Nanobody design against an Actinomycetes carrier domain-containing protein

Target, a carrier domain-containing protein from Actinomycetes: MDHVCDDPQGEHSVTTSERPPGPAPLAPPDEERVLAEIAALIVEVLGDYAPDPAEIRPETLFGDDLELESIDLVMLSGRLQERYGEQVNFAEFVASLEIDEVIELSVGRLVDHVLHSLGAAPEAGATPWS

Starting nanobody (numbered sequentially, not by an antibody scheme): QVQLVESGGGLVQAGGSLRLSCAASGFTFSDYEMAWFRRAPGKEREFVAAISPRRDTTFYTDSVKGRFTISRDHAKNTVSLQMNSLRPEDTAVYYCAASDNLLPLFQGYDYWGQGTRVTVSA

This is the structural model for those sequences.
């Protein structure tokens, strides 16, 4: 998430305050971009059973909301690897979860996993973002 | 008590067909993902095919795609594997497996049958 407002964004960081610069950054935050990409992959996997991609939110659950099954997630993990490379190993991530964690697994957790895998050293807490 | 009993194995010539069946009992059949695995002599058990509990979505290992078909009969609590165009490398003991875990392809299957032997002669 781009946050410009925690910076002392007073007039000193801008040359003058007469005219605000052009519109705020137009690119969506990395989270929103990855969410949209993942939603598209989920729609590809589910085909005719897919919801509208816009209805897929970070709080959307793979089980209760999307009704994805083990087979669907195998296909999704393959699509993720094709899109993002072998750094994104969703299959291994899911295999490490307890049953209760799988039941509560949200799309947002996949987004976070992708962001960590793409932008950082191993998940040993080395990254400043998350 | 969960039980899975495979049947239908036997000796068949290359190019032939067999249909395996797995009778399931002791659980609510429609809640379980069902799968077939096989173990060839001297090799590790490998995944063959799976069928989802709700949508009957199927998934196959590459070497059997187009030749094998997994199906299930909810009224009879059976899962079947139709094996066509059999090859000598399909020779193995075939196992039925079941799980109600959300993601058994990632986390493993809980219940296994005793297996049925398939021998494909050249």
């Amino acid at each position: 998430m781009d946050h410009v407002c925690d910076d002392p964004q007073g007039e000193h960081s801008v040359t003058t305050s007469e005219r605000p610069p052009g519109p705020a950054p137009l690119a969506p935050p990395d989270e929103e971009r990855v969410l949209a990409e993942i939603a598209a992959l989920i729609v590809e996997v589910l085909g005719d059973y897919a919801p509208d991609p816009a209805e897929i939110r970070p709080e959307t659950l793979f089980g209760d909301d999307l009704e994805l099954e083990s087979i669907d997630l195998v296909m999704l993990s393959g699509r993720l690897q094709e899109r993002y490379g072998e750094q994104v190993n969703f299959a291994e991530f899911v295999a490490s979860l307890e049953i209760d964690e799988v039941i509560e697994l949200s799309v947002g957790r996949l987004v976070d996993h992708v962001l960590h895998s793409l932008g950082a050293a191993p998940e040993a807490g080395a990254t400043p973002w998350s | 008590q969960v039980q899975l009993v495979e049947s239908g194995g036997g000796l068949v010539q290359a190019g032939g067909s067999l249909r395996l069946s797995c009778a399931a009992s002791g659980f609510t059949f429609s809640d379980y993902e069902m799968a077939w695995f096989r173990r060839a002599p001297g090799k590790e058990r490998e995944f063959v095919a799976a069928i989802s509990p709700r949508r009957d979505t199927t998934f196959y290992t590459d070497s059997v795609k187009g030749r094998f078909t997994i199906s299930r009969d909810h009224a009879k609590n059976t899962v079947s594997l139709q094996m066509n165009s059999l090859r000598p490398e399909d020779t193995a003991v075939y196992y039925c497996a079941a799980s109600d875990n959300l993601l058994p392809l990632f986390q493993g299957y809980d219940y296994w049958g005793q297996g049925t032997r398939v021998t494909v002669s050249a």

All structures and binding effects described here were predicted by computation, and none was measured.

1. The first mutant was S52R+N101G+L103M. In the starting nanobody, Ser52 of CDR2 hydrogen-bonded to target Glu69, while in CDR3, Asn101 had no consistent partner and Leu103 lay against target Ser70, Leu73, Val94 and Val102. The combination was predicted to be deleterious. No reliable binding mode emerged, so any role for a lost hydrogen bond or poorer hydrophobic fit remained conjecture.

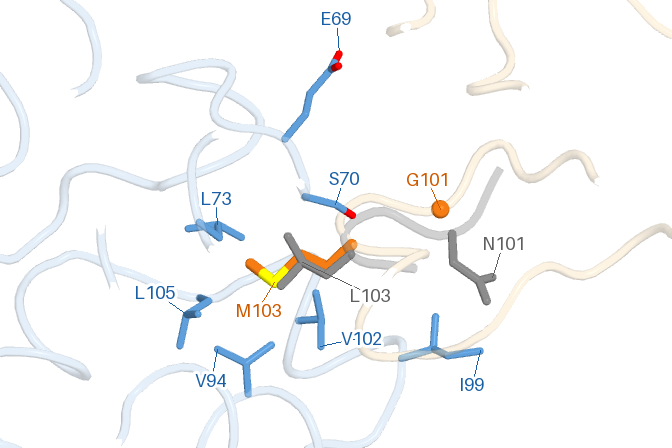
L103M and N101G near target Ser70, Leu73, Val94 and Val102, with old side chains gray, new ones orange and target residues blue. Each close-up shows one of several predicted models, with close polar atoms joined by dashes; a bond that most other predictions lack is treated as absent in the text.

2. R54Y+P104T replaced binder Arg54, which held target Glu69 through a salt bridge and a backbone hydrogen bond, and binder Pro104, which rested on target Ser70. The predicted effect was neutral, and the starting design remained the current lead. Tyr54 kept the backbone bond and lay against target Glu67 and Glu69, while Thr104 only grazed Ser70. The nanobody shifted, adding hydrogen bonds to target Leu68 and Glu69 but losing packing at Ile71 and Val74, changes that may have cancelled out.

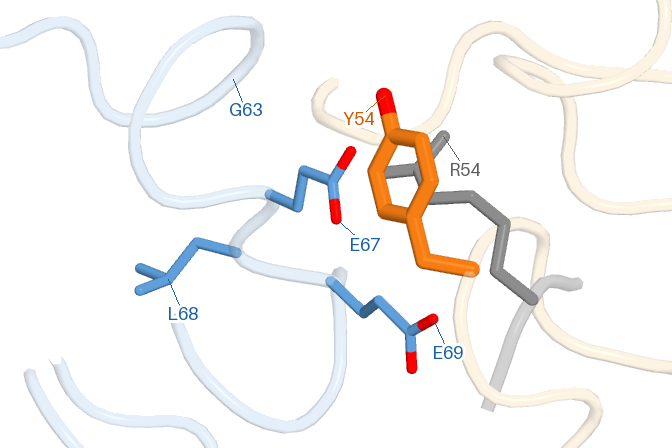
R54Y beside target Glu67, Leu68 and Glu69.

3. Before E33Y+F59T+N101S, binder Glu33 in CDR1 brushed target Ser70 and Ile71, Phe59 in CDR2 covered target Ile71 and Val74, and binder Asn101 made no steady contact. The prediction was deleterious, and the mutant could not be placed with confidence. Threonine may have been too small and polar for that hydrophobic patch, though its effect was not isolated.

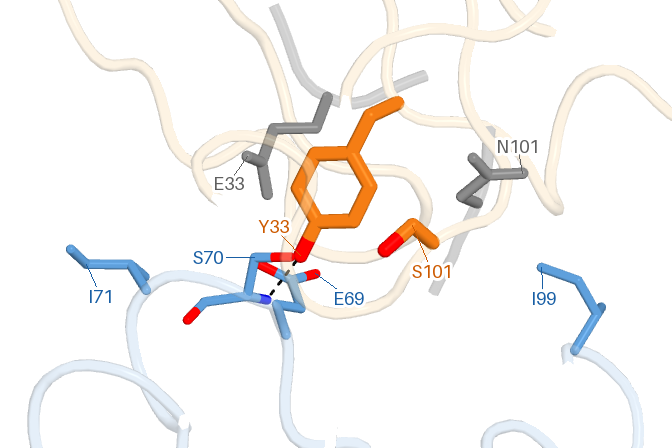
E33Y and N101S with target Glu69, Ser70, Ile71 and Ile99.

4. L103H+P104T altered two CDR3 neighbours that both touched target Ser70, the leucine also reaching target Leu73, Val94 and Val102. This pair was predicted to be deleterious and left the complex uncertain. Since P104T had been tolerated in mutant 2, a polar histidine among aliphatic side chains was the likelier cause.

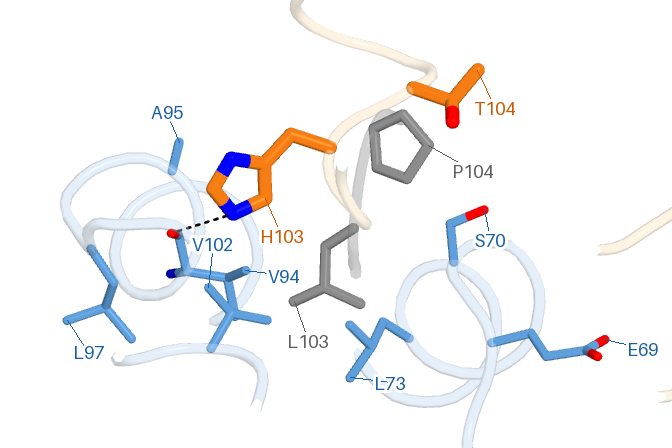
L103H and P104T near target Ser70, Leu73, Val94 and Val102.

5. L103V+F106R changed the same leucine along with Phe106 of CDR3, which sat on target Leu73, Val74, Ala91 and Val94. A strongly deleterious effect was predicted, with no dependable placement. Putting a charge on this nonpolar helical surface was a plausible cause, and the shorter valine may have added to the cost.

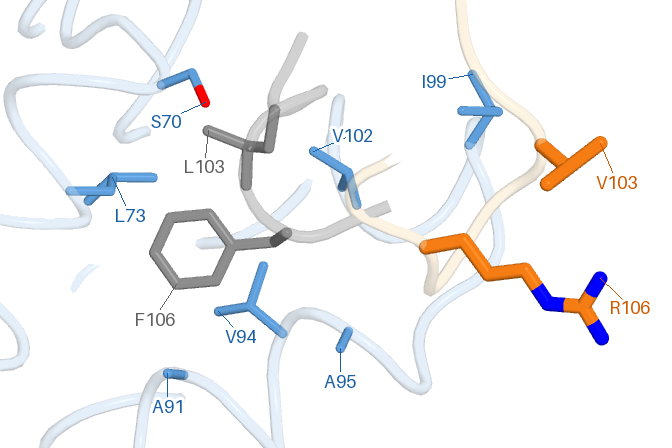
F106R and L103V, overlaid on the current lead's pose, with target Leu73, Ala91 and Val94.

6. E33M+S52Y+L103K replaced the binder's lightly touching glutamate, the serine bonded to target Glu69 and the leucine facing target Val94 and Val102. The mutant was predicted to be deleterious. Its contacts were unresolved, but lysine probably suited the hydrophobic site poorly, and tyrosine may have crowded Glu69.

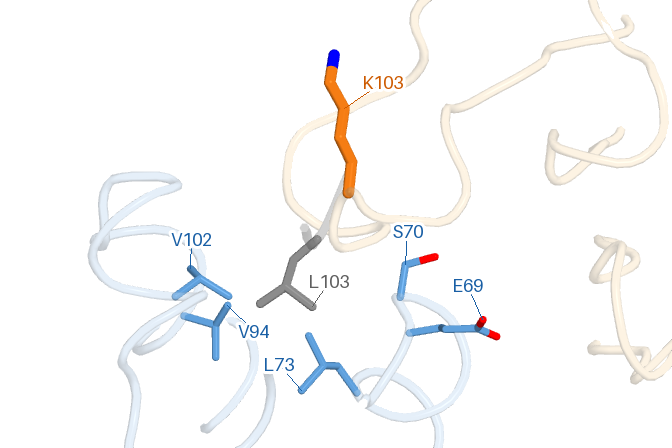
L103K among target Ser70, Leu73, Val94 and Val102.

7. T58M+F59V fell in CDR2, where Thr58 skimmed target Ile71 and Phe59 covered target Ile71 and Val74. It came out as deleterious in the prediction, without a trustworthy complex. As in mutant 3, a small branched side chain may have been a poor stand-in for the ring.

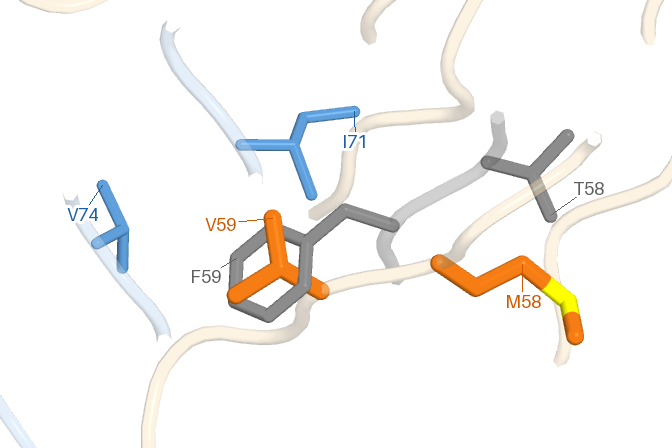
F59V and T58M beside target Ile71 and Val74.

8. E33S+P104T changed two binder residues near target Ser70, the glutamate grazing it and the proline resting on it. The predicted outcome was deleterious. No reliable contacts were available to explain why it fared differently from mutant 2, which shared P104T.

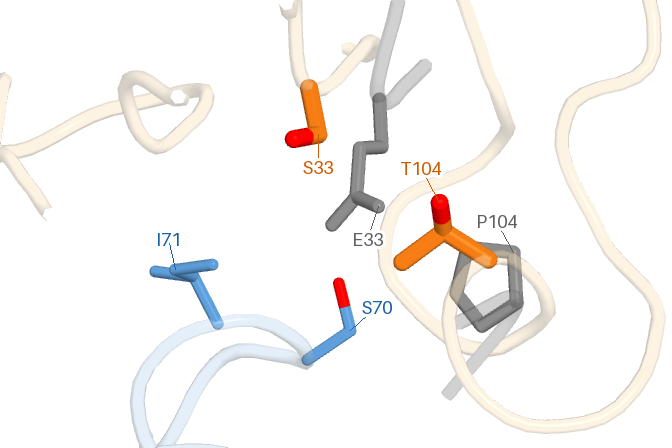
E33S and P104T next to target Ser70 and Ile71.

9. E33D+Q107V involved two marginal binder contacts, Glu33 with target Ser70 and Ile71, and Gln107 of CDR3 with target Val94, Leu97, Ile99 and Val102. It was predicted to be neutral and was not kept. Asp33 had no steady partner, while Val107 met target Ile99. Small packing gains and losses elsewhere in CDR3 appeared to balance.

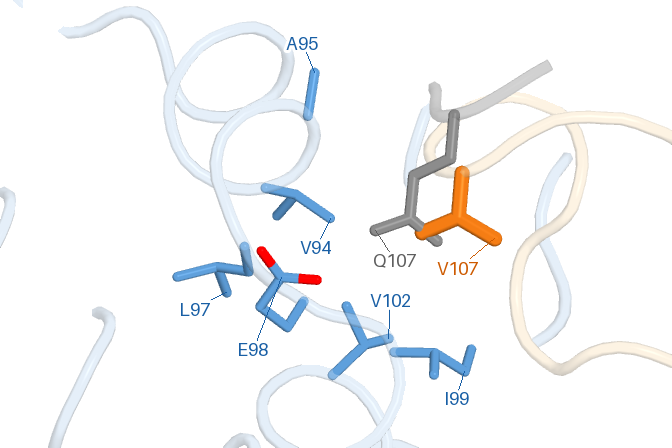
Q107V with target Val94, Leu97, Ile99 and Val102.

10. In P53A+R54M, both original CDR2 residues faced target Glu69, Pro53 only lightly and Arg54 with its salt bridge and backbone bond. The pair was predicted to be beneficial and became the current lead. Ala53 formed a backbone hydrogen bond to Glu69, and Met54 kept its own while lying against the glutamate. Alanine has the backbone NH that proline lacks, which may have outweighed the lost salt bridge, although neither substitution was tested alone.

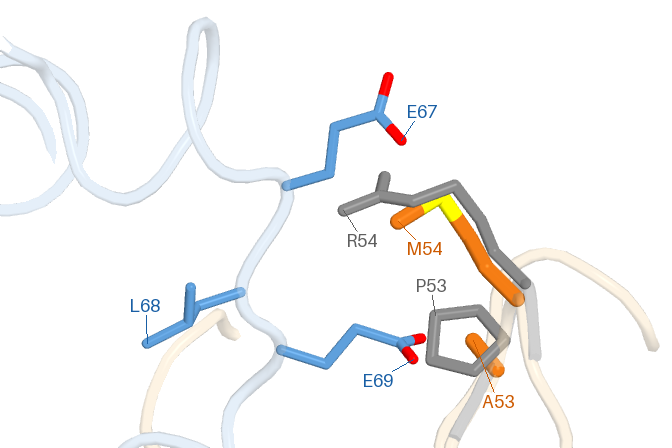
R54M and P53A beside target Glu67, Leu68 and Glu69.

11. M54R+D56G+P104A was made on that lead, in which Met54 contacted target Glu69, Asp56 had no steady partner and Pro104 rested on target Ser70. Predicted to be strongly beneficial, it became the current lead, with P53A retained. Ala104 made a backbone hydrogen bond to Ser70, Arg54 only brushed Glu69, and Gly56 remained uninvolved. Binder Glu33 gained packing and a hydrogen bond to the Ser70 backbone, despite approaching the like charge of Glu69. Binder Ser52 let go of Glu69, and binder Leu103 lost target Leu73. Freeing another backbone NH by removing a proline was a plausible explanation, but the three substitutions could not be separated.

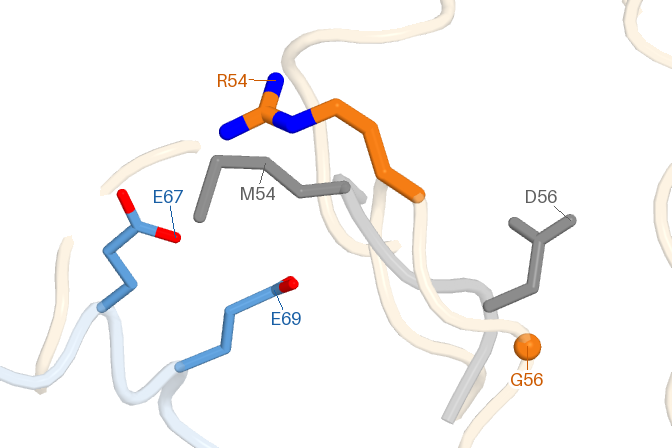
M54R and D56G near target Glu67 and Glu69.

12. E33N+A50F+F106H came next. In the current lead, Glu33 bonded to the backbone of target Ser70 and Ile71, Ala50 touched Ile71, and Phe106 nestled among target Leu73, Val74, Ser77, Phe90, Ala91 and Val94. The prediction was strongly deleterious, with no credible binding mode. Crowding at binder position 50, shorter reach at 33 and polarity at 106 could each have contributed.

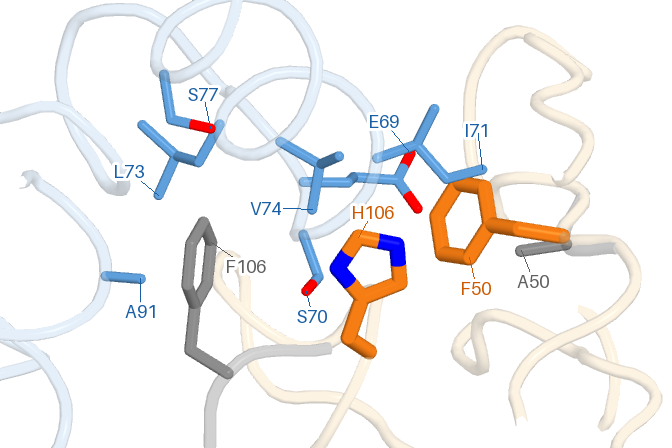
F106H and A50F, overlaid on the current lead's pose, with target Ile71, Leu73, Val74 and Ala91.

13. A104Q+Q107E replaced binder Ala104, whose backbone bonded to target Ser70, and Gln107, which in this lead bonded to the backbone of target Val94 and Leu97. It was predicted to be strongly deleterious, and its placement was uncertain. Glutamate cannot donate hydrogen bonds to backbone carbonyls as glutamine can, which may have mattered, as may the added bulk beside Ser70.

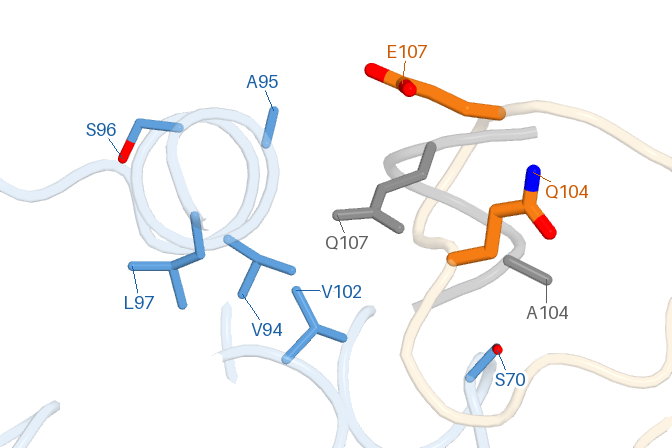
Q107E and A104Q with target Ser70, Val94 and Leu97.

14. A53Y+F106S exchanged the alanine bonded to target Glu69 and the phenylalanine lying between target Leu73, Val74, Phe90 and Val94. A large deleterious effect was predicted. No dependable structure resulted, but serine probably left that hydrophobic site unfilled, and a cost from tyrosine could not be excluded.

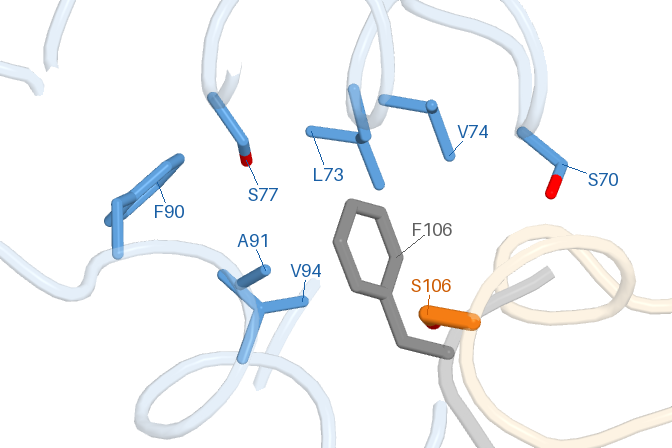
F106S among target Leu73, Val74, Ser77, Phe90, Ala91 and Val94.

15. A104T+Q107F changed the binder residues bonded to target Ser70 and to the backbone of target Val94 and Leu97. Modelling rated it strongly deleterious and did not settle on a complex. Phenylalanine could not supply the glutamine's side-chain hydrogen bonds, a likely cost. Threonine's share was unclear, since it had appeared in both neutral and deleterious mutants.

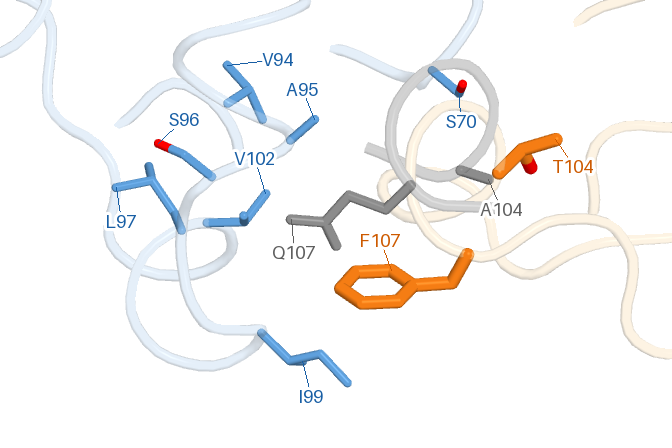
Q107F and A104T near target Ser70, Val94, Leu97 and Ile99.

16. E33D+Q107S shortened two binder side chains that reached the target backbone, Glu33 at Ser70 and Ile71, and Gln107 at Val94 and Leu97. This was predicted to be strongly deleterious. Asp33 lost its hydrogen bonds yet stayed near the negative charge of target Glu69, and Ser107 merely grazed Val94. Reach probably mattered here. E33D had been part of neutral mutant 9, but that background had no such bonds to lose.

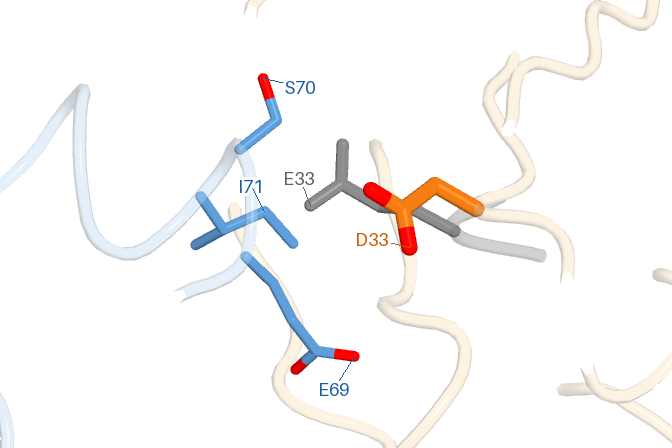
E33D beside target Glu69, Ser70 and Ile71.

17. E33T+L105M replaced the same glutamate and binder Leu105, which made a backbone hydrogen bond to target Ser70 and lay across Ser70, Ile71 and Val74. The predicted effect was deleterious. Met105 preserved those contacts, whereas Thr33 kept only packing against Ile71, and binder Phe59 lost target Ile71 and Met75. The missing Glu33 bonds seemed the likelier cause, despite new backbone bonds elsewhere.

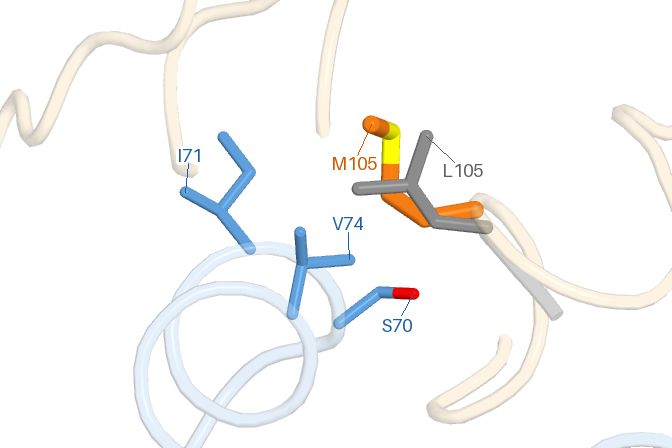
L105M with target Ser70, Ile71 and Val74.

18. F59V+L102N+Q107E altered CDR2 and CDR3. Binder Phe59 had covered target Ile71, Val74 and Met75, and Gln107 had bonded to target Val94 and Leu97. Binder Leu102 had lain among target Phe62, Leu68, Glu69, Leu73 and Val102, with a backbone-to-backbone bond to Ser70. The mutant was predicted to be strongly deleterious and had no reliable placement. It may have weakened two hydrophobic contacts while also removing a hydrogen-bond donor.

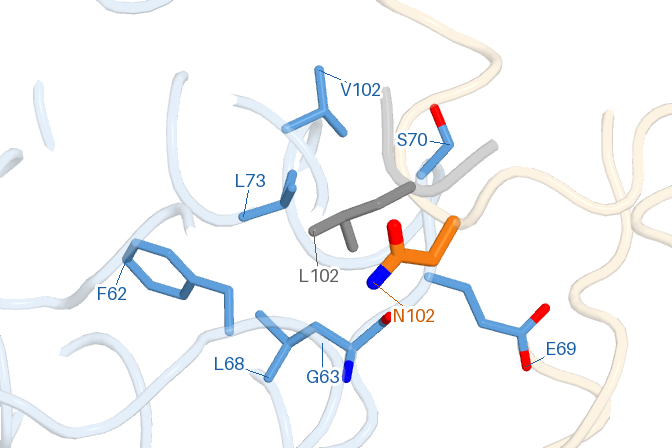
L102N, overlaid on the current lead's pose, with target Phe62, Leu68, Leu73 and Val102.

The best design was mutant 11, which differed from the start by P53A+D56G+P104A, position 54 having returned to arginine. Together these substitutions were predicted to be strongly beneficial, and the interface was modelled with confidence.

Final nanobody: QVQLVESGGGLVQAGGSLRLSCAASGFTFSDYEMAWFRRAPGKEREFVAAISARRGTTFYTDSVKGRFTISRDHAKNTVSLQMNSLRPEDTAVYYCAASDNLLALFQGYDYWGQGTRVTVSA

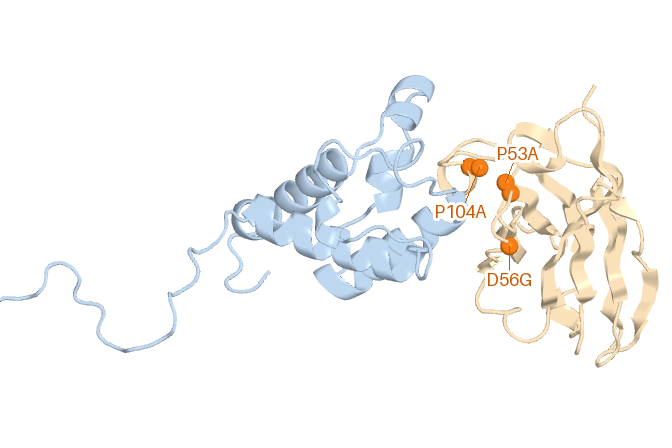
The final complex, with the target pale blue, the binder pale orange and the P53A, D56G and P104A substitutions as orange spheres.

Overall, the predictions favored a binder that offered hydrogen bonds to target Glu69, Ser70 and Ile71 and covered the neighbouring helices with hydrophobic side chains. Alanine at binder positions 53 and 104 supplied backbone bonds that proline had not, alongside those of Leu102 and Leu105. Long polar side chains, Glu33 and Gln107, reached the target backbone. The binder's nonpolar contacts came from leucines at 102, 103 and 105, phenylalanines at 59 and 106, and a small Ala50. Binder Arg55, never varied, lay against target Tyr49 and formed a salt bridge with target Asp72, whereas a salt bridge from position 54 appeared dispensable.

The predictions disfavored mutants with polar or charged residues at binder positions 102, 103 or 106, smaller ones at 59, or bulky ones at 50, 52 or 53, as well as those that replaced Glu33 or Gln107 once their hydrogen bonds had formed. Every mutant combined substitutions, so these preferences for individual positions remained inferences.